# Tuning an antibody against phage lambda protein D

The target is bacteriophage lambda head decoration protein D, from Bacillota, possibly a single domain of it: MFLKKKQTYQNDPSFISSYHSISRTRTATQDMGKEIGGKIILKAGSVYPANDETAEGIVVNDVDLTNGGYPVAVLVEGYVYEDRLPEEVTPEAKAVLKEIKFEAYNHGGE

The starting binder is an antibody Fv: VH: EVQLVESGGGLVQPGGSLRLSCAASGFTIKYYDMSWVRQAPGKGPEWVANINYKDGSTHYVDSVKGRFTISRDNAKNSLYLQMNSLRAEDTAVYYCARMHPNPAARPYWGQGTLVTVSS VL: DIQMTQSPSSLSASVGDRVTVTCRASEFIIFNLNWYQQKPGKAPKVLIYAASNLYSGVPSRFSGSGSGTDFTLTISSLQPEDFATYYCQQLKRPPFTFGQGTKLEIK

Modelled complex:
């Protein structure tokens, strides 16, 4: 199953810099999200489960957690445009995310 | 591993000043909300001050506003509490803490430094 | 300011008992609540963060539950080392206030 173009498998967020990546399903819980407009949202590009030394990967899609936990795809291997993420990834999170390469988007990253 | 080490406590007279330091290791302080918490003898903990990781804004418990200043030095990976116009009721053990409200980063506390304000 | 009210203020219990401590926030804080254990002469230890997440190294007999304004710390089978004072703290917004504490004593 390992192998195919990501666009046939799931949506590719703008911060993923290659067509080939590995994601794993994890449970997102409400404490991982932010309160936005009366909702609890875990934004795509967030560090899962937290932006610290416990990091396991990068959330692939927005998840609405307002009514409780929900499954989320978490990128665990691949290339990521760091400057397109909603928040900077901490150095200690990067240190444990050994299979993710963080790159700068060199041109027109809006 | 994460460690927080406080220093700078001691005995000081009322009206005096003292500067507490907290050296952080195992994480990069500029990416986290950081707090000071104090605990007077025989009392429960009291949150004192916070510095926000994004915009650097600061917040204080009312009893210390205008007297205490929280700050950090990202190059030294350190947090500070400047305490001026000290009062007897400021006598406490002062803890440095990583308290990041959202996303729920793992909290950490130091071991504390004692401040005694006495004539 | 968000006030945190703990109940009870003190509690006597025996080894093996199931113990619950409650914490009520004066405002909706979602899950922004930590629980701490403190023994005399020691710094507070984190037991639970974000209402229900067990801190590393904390025994599984401890659990946290609740959301919104009403929160509970449960010790499923009390051990001798659990006799301590327990505090809750809200982390929704500054000032990040603590509850007044619950002293758990041996009967």
């Amino acid at each position: 199953m390992f192998l195919k173009k990501k666009q046939t498998y799931q949506n590719d967020p703008s911060f993923i810099s290659s067509y080939h990546s590995i994601s794993r399903t994890r449970t997102a819980t409400q404490d991982m999200g932010k309160e936005i407009g009366g909702k609890i949202i875990l934004k795509a590009g967030s560090v899962y489960p937290a932006n610290d030394e416990t990091a396991e990967g990068i959330v692939v899609n927005d998840v609405d957690l307002t009514n409780g936990g929900y499954p989320v795809a978490v990128l665990v291997e691949g290339y990521v445009y760091e400057d397109r993420l909603p928040e900077e990834v901490t150095p200690e999170a990067k240190a444990v995310l050994k299979e993710i390469k963080f790159e700068a988007y060199n041109h027109g990253g809006e | 591993e994460v460690q927080l080490v406080e220093s700078g406590g001691g005995l000081v007279q009322p009206g005096g000043s003292l500067r507490l330091s907290c050296a952080a290791s195992g994480f990069t302080i500029k990416y986290y909300d950081m707090s000071w918490v104090r605990q007077a003898p025989g009392k429960g903990p009291e949150w004192v001050a916070n510095i926000n990781y994004k915009d650097g804004s600061t917040h204080y418990v009312d009893s210390v506003k205008g007297r205490f200043t929280i700050s950090r030095d990202n190059a030294k990976n350190s947090l500070y509490l400047q305490m001026n116009s000290l009062r007897a009721e400021d006598t406490a053990v002062y803890y440095c803490a990583r308290m990041h409200p959202n996303p729920a980063a793992r909290p950490y506390w130091g071991q504390g430094t004692l401040v005694t304000v006495s004539s | 300011d968000i006030q945190m009210t703990q109940s009870p203020s003190s509690l006597s219990a025996s080894v093996g008992d199931r113990v619950t401590v409650t914490c009520r926030a004066s405002e909706f804080i979602i899950f922004n609540l930590n629980w701490y254990q403190q023994k005399p002469g020691k710094a507070p230890k984190v037991l639970i963060y974000a209402a229900s997440n067990l801190y590393s190294g904390v025994p599984s007999r401890f659990s946290g539950s609740g959301s919104g304004t009403d929160f509970t710390l449960t010790i499923s089978s009390l051990q001798p080392e659990d006799f301590a004072t327990y505090y809750c703290q809200q982390l929704k917004r500054p000032p990040f206030t603590f509850g007044q504490g619950t002293k758990l004593e041996i009967k």

The site is rich in acidic residues. Target D52 and E53 sit in one loop, E87, E88 and E92 flank T90 and P91, and D31, E35 and I40 face the light chain. Binder residues are marked VH or VL, and numbering is sequential along each chain. All structures and binding effects here come from computation, with no experimental measurement.

## VH Y32K/A105H

Q: If you try VH Y32K/A105H, what outcome for binding do you anticipate?

A: A large predicted decline. VH Y32, in CDR-H1, lies against target D52, T90 and E92 and hydrogen-bonds to E92 and the N51 backbone. VH A105, in CDR-H3, only grazes target A50 and D52. The candidate has no reliable bound model. Lysine may be a poor substitute for the ring, or histidine may crowd the loop.

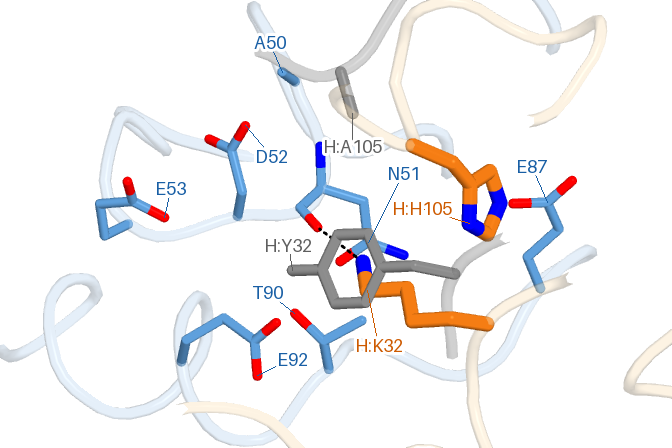
VH Y32K/A105H, with old side chains in gray, new ones in orange and target residues, including N51, D52 and E92, in blue. Each close-up shows one of several predicted models, with close polar atoms joined by dashes; the text goes by what most predictions agree on, which may be fewer bonds.

## VH Y32R/K54L

Q: Would the VH Y32R/K54L candidate lose grip on the target?

A: Yes, its predicted grip loosens sharply. Besides the tyrosine, it gives up VH K54 in CDR-H2, which forms a salt bridge with target E87 but sits near the like-charged K34. No dependable pose emerges, so any relief from repulsion appears outweighed by what is lost.

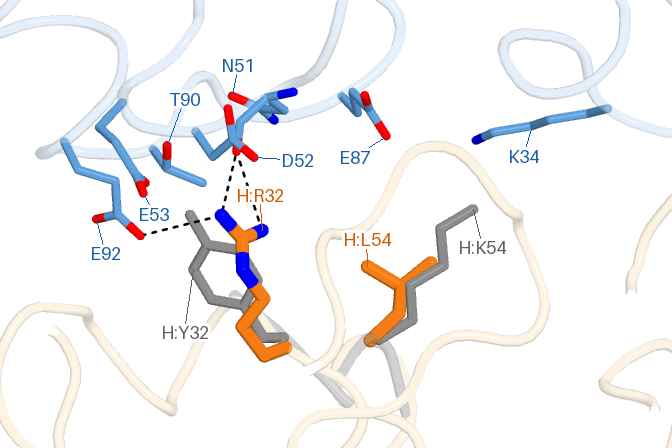
VH Y32R/K54L with target K34, D52, E87 and E92.

## VL F31L/R93K

Q: Does VL F31L/R93K strengthen the binder's hold?

A: No, predicted binding stays roughly where it is. VL F31, in CDR-L1, rests on target Q30, D31 and I40; the smaller leucine keeps Q30 and D31. At VL 93, in CDR-L3, neither side chain makes lasting contact. Reaching target I40 from VL 31 seems dispensable here, and the starting design stays in place.

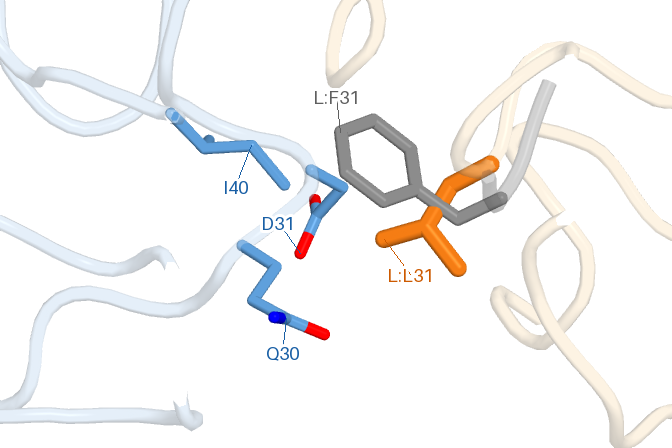
VL F31L with target Q30, D31 and I40.

## VH Y31Q/N102L

Q: In which direction does VH Y31Q/N102L push binding?

A: Steeply downward, by prediction. VH Y31, in CDR-H1, covers target E88, T90 and P91 and hydrogen-bonds to E88, while VH N102 in CDR-H3 just brushes target D31. The candidate cannot be placed with confidence. Aromatic rings pack well against proline, making the lost tyrosine a plausible cause, though the pairing leaves this open.

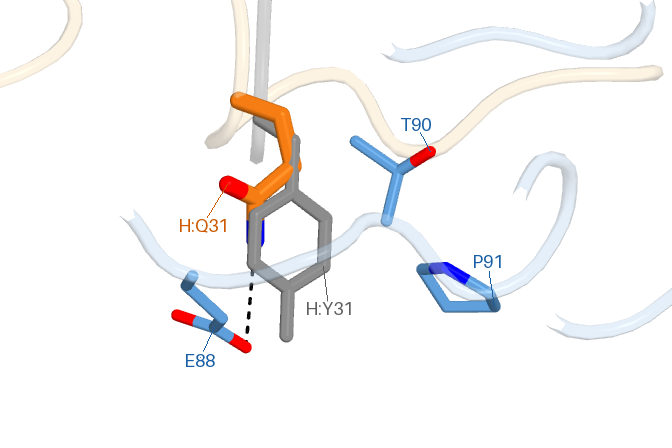
VH Y31Q with target E88, T90 and P91.

## VH F27H/R98G

Q: What is the verdict on VH F27H/R98G?

A: Strongly detrimental, as computed. VH F27, in CDR-H1, leans on target E92, and VH R98, at the base of CDR-H3, forms salt bridges with target D52 and E53. The new binding geometry is uncertain, but glycine cannot supply that charge and may also make the loop more flexible.

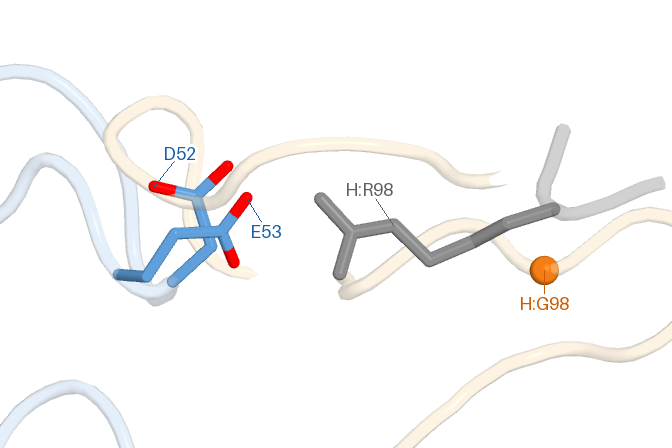
VH R98G, overlaid on the earlier design's pose, with target D52 and E53.

## VL I30R/N53Y

Q: Is VL I30R/N53Y favorable or unfavorable for binding?

A: Unfavorable, in the prediction. VL I30, in CDR-L1, touches target E35, and VL N53, in CDR-L2, hydrogen-bonds to target D31. Arginine could complement the glutamate, while tyrosine might be too bulky for asparagine's place. Without a trustworthy pose, the contacts cannot settle the cause.

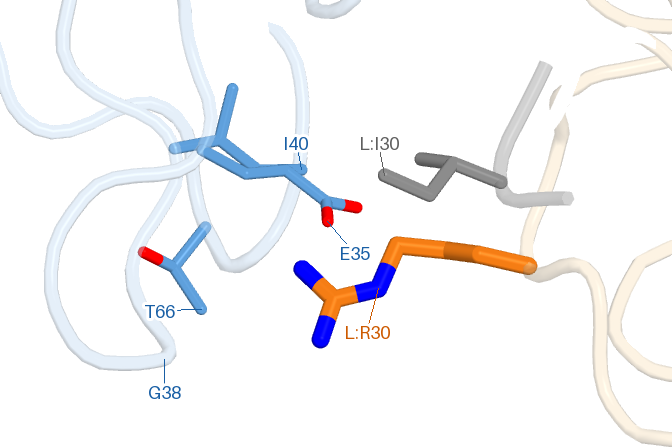
VL I30R with target E35, G38, I40 and T66.

## VL I30L/K92R

Q: What would you expect VL I30L/K92R to do for binding?

A: An improvement is predicted. Leucine at VL 30 lies against the hydrophobic target I40, where isoleucine meets E35. In CDR-L3, VL R92 keeps the lysine's salt bridge with target E35. Better nonpolar packing or arginine's broader charged group could explain the gain. This becomes the best design so far, and both substitutions carry forward.

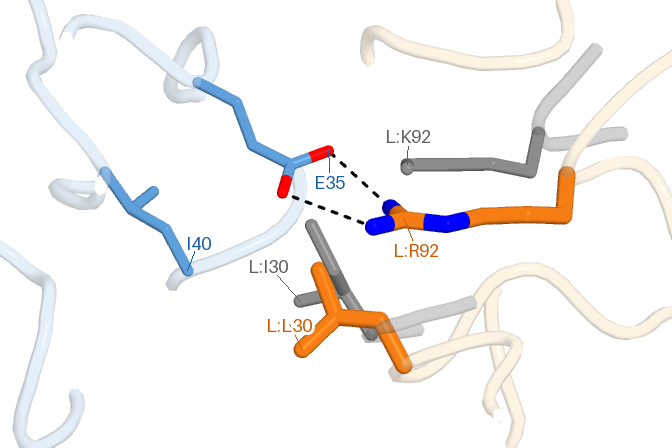
VL I30L/K92R with target E35 and I40.

## VH Y32H/VL L30V

Q: Would the binder lose grip with VH Y32H/VL L30V?

A: Yes, its modelled grip loosens greatly, and no reliable pose is found. Histidine keeps a ring at VH 32 but lacks tyrosine's reach toward target N51 and E92. Valine shortens the VL side chain that meets target I40. With lysine and arginine also faring poorly, VH 32 may need both ring and hydroxyl, although it never changes alone.

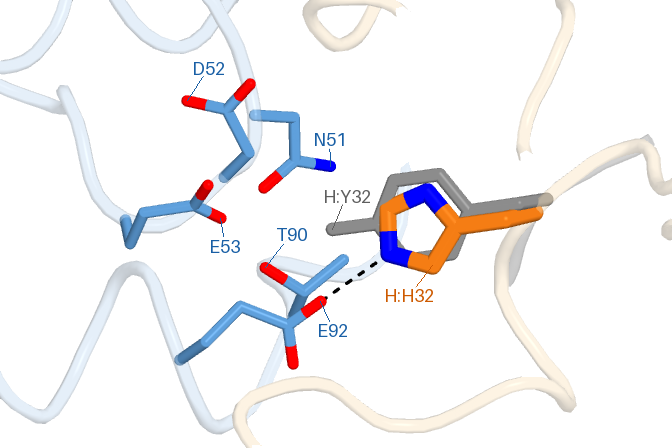
VH Y32H with target N51, D52 and E92.

## VH Y53Q/VL F31L

Q: Does VH Y53Q/VL F31L strengthen the hold on the target?

A: No, predicted binding gets much weaker. VH Y53, in CDR-H2, hydrogen-bonds to target E87, whereas glutamine finds no stable partner. VL L31 keeps target Q30 but loses D31 and I40. The earlier neutral candidate containing VL F31L casts suspicion on VH Y53Q, but neighboring VL 30 has since changed, so either could contribute.

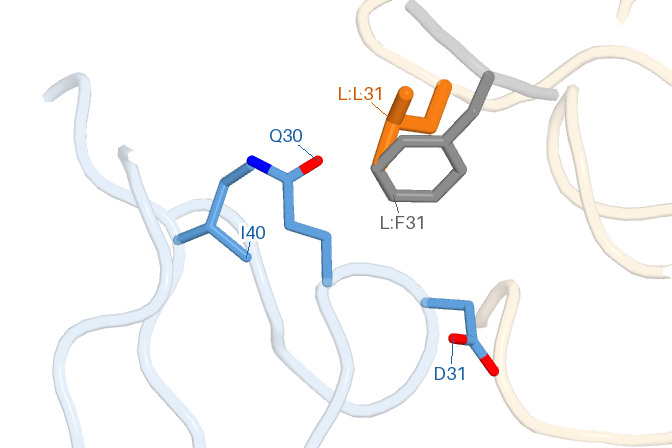
VL F31L with target Q30, D31 and I40.

## VH A104D/VL Y55Q

Q: Which way does VH A104D/VL Y55Q move binding?

A: Downward, as modelled. VH A104, in CDR-H3, nestles against target D31, their backbones joined by a hydrogen bond. Aspartate loses these contacts and puts a negative charge beside D31, so repulsion is a likely cause. VL 55, in CDR-L2, has no persistent contact before or after. Elsewhere, VH Y108 loses its hydrogen bond to target E53.

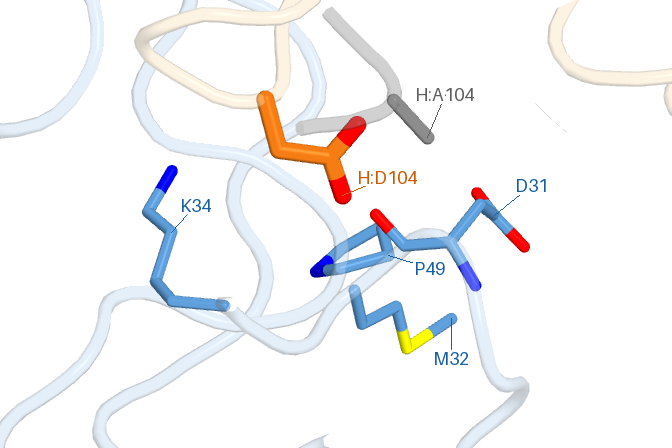
VH A104D with target D31, M32, K34 and P49.

## VH F27R/Y31R

Q: What is the verdict on VH F27R/Y31R?

A: Highly detrimental to predicted binding. Arginines replace the VH F27 ring against target E92 and the VH Y31 ring over target E88, T90 and P91. No convincing complex results, which suggests that opposite charge cannot make up for aromatic packing on this stretch.

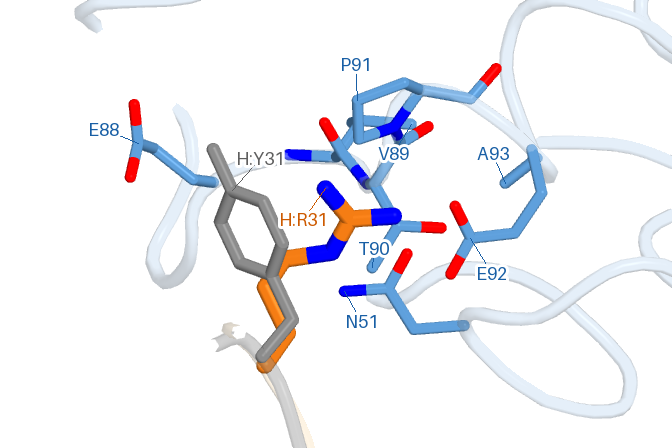
VH Y31R, overlaid on the earlier design's pose, with target E88, T90, P91 and E92.

## VH R98K/VL L30R

Q: Is VH R98K/VL L30R favorable or unfavorable?

A: Very unfavorable, by computation. VH R98 pairs with target D52 and E53, but lysine reaches only D52. VL R30 still touches target I40 and adds a salt bridge with E35, while VH A104 gains contact with target M32. These additions do not rescue the candidate. Arginine's ability to span neighboring acids may matter at VH 98, though VL R30 also appears in an earlier decline.

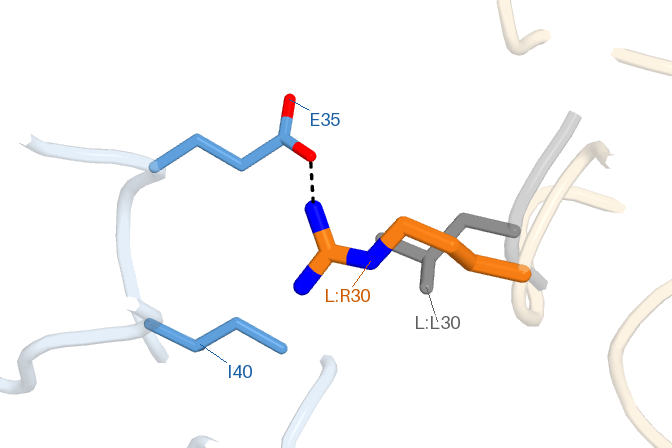
VL L30R with target E35 and I40.

## VH Y31R/VL F31I

Q: If you try VH Y31R/VL F31I, what do you anticipate?

A: A large decline in computed binding. Each chain loses a ring, VH over target E88, T90 and P91, and VL over target Q30, D31 and I40. The pose is too uncertain to read new contacts, but the result fits a preference for tyrosine at VH 31.

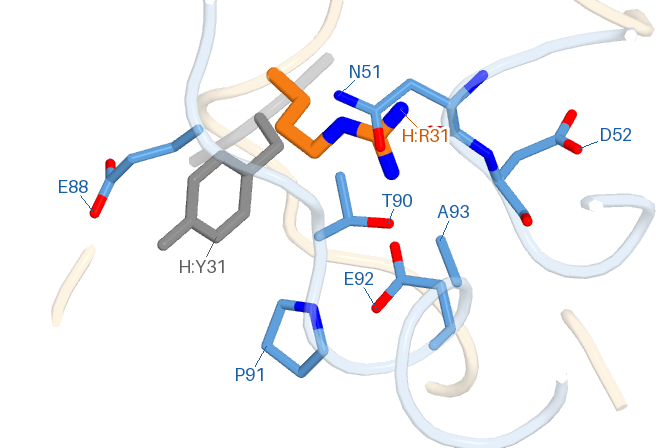
VH Y31R, placed on the earlier design's pose, with target E88, T90 and P91.

## VH Y31V/R106L

Q: Would VH Y31V/R106L cost the binder its grip?

A: Yes, a much looser grip is expected. VH R106, in CDR-H3, touches target T54 and hydrogen-bonds through its backbone to target D52. Leucine removes its charge beside this acidic loop, and valine is probably too small to cover target E88, T90 and P91 as VH Y31 does. No reliable bound structure is available to check either idea.

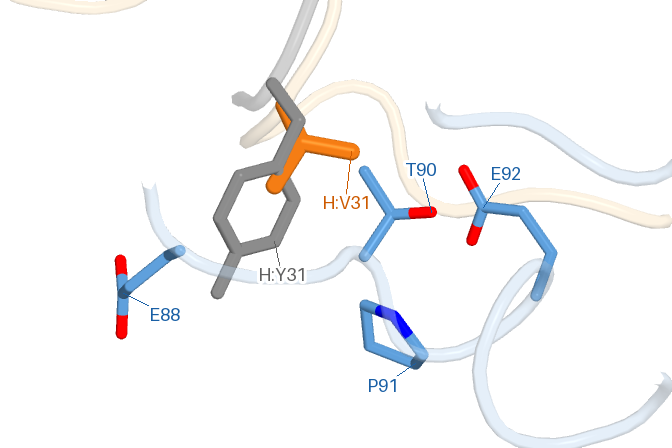
VH Y31V, overlaid on the earlier design's pose, with target E88, T90, P91 and E92.

## VH Y108F/VL N53Q

Q: Does VH Y108F/VL N53Q strengthen the binder's hold?

A: Yes, it strengthens predicted binding. VH Y108, in CDR-H3, touches and hydrogen-bonds to target E53; phenylalanine makes no lasting contact. VL Q53 trades asparagine's hydrogen bond to target D31 for packing against T29. These local changes do not obviously explain the gain. However, VH H100 now lies against target D52, and VH R106 exchanges its backbone hydrogen bond to D52 for a salt bridge. The benefit may come from CDR-H3 resettling around that aspartate. Both substitutions are kept, and neither can take sole credit.

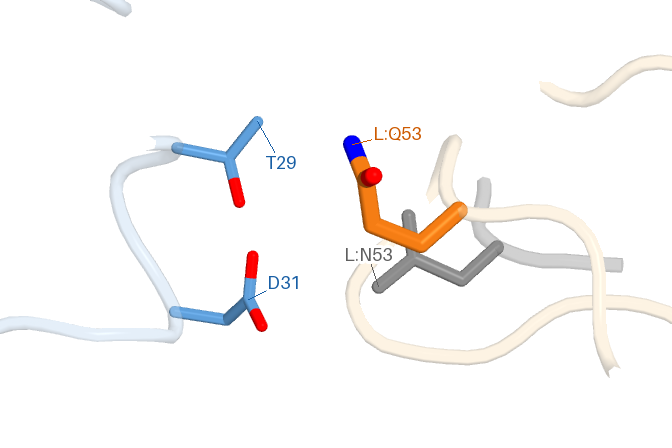
VL N53Q with target T29 and D31.

## The resulting design

The best design overall combines VH Y108F with VL I30L/N53Q/K92R: VH: EVQLVESGGGLVQPGGSLRLSCAASGFTIKYYDMSWVRQAPGKGPEWVANINYKDGSTHYVDSVKGRFTISRDNAKNSLYLQMNSLRAEDTAVYYCARMHPNPAARPFWGQGTLVTVSS VL: DIQMTQSPSSLSASVGDRVTVTCRASEFILFNLNWYQQKPGKAPKVLIYAASQLYSGVPSRFSGSGSGTDFTLTISSLQPEDFATYYCQQLRRPPFTFGQGTKLEIK

Its predicted binding is far better than the starting design's, with moderate confidence in the modelled interface.

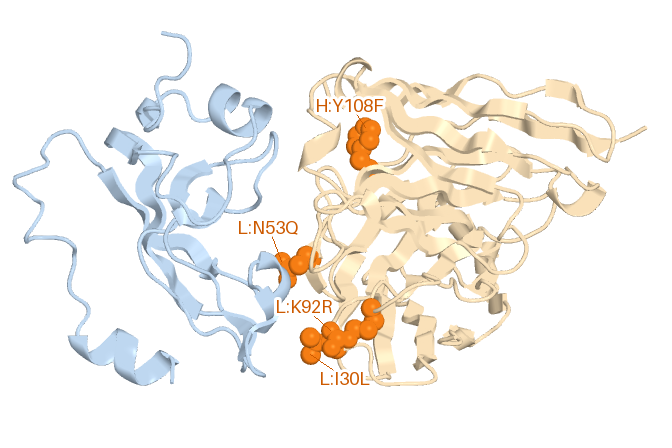
The whole final complex, with the target pale blue, the binder pale orange and the substituted side chains as orange spheres.

## What this target wants

The predictions favor aromatic packing along target E88 to E92: VH F27 against E92, VH Y31 over T90 and P91, and VH Y32 hydrogen-bonding to E92 and the N51 backbone. They also favor well-placed arginines, with VH R98 spanning target D52 and E53, VH R106 joining VH H100 at D52, and VL R92 pairing with target E35.

The preferred light chain has leucine at VL 30, which meets target I40 when introduced and E35 in the final model. It also has a hydrophobic VL 31 against target Q30 and D31, and glutamine at VL 53, accompanied by phenylalanine at VH 108. Keeping VH Y53 looks prudent, although its bond to target E87 is absent from the final model.

Because every candidate pairs its substitutions, these preferences remain inferences. The predictions argue against an acid at VH 104 beside target D31, a shorter side chain at VH 98 and arginine at VL 30. Most consistently, they disfavor trading the CDR-H1 aromatics for smaller or positively charged residues, however acidic the surface looks.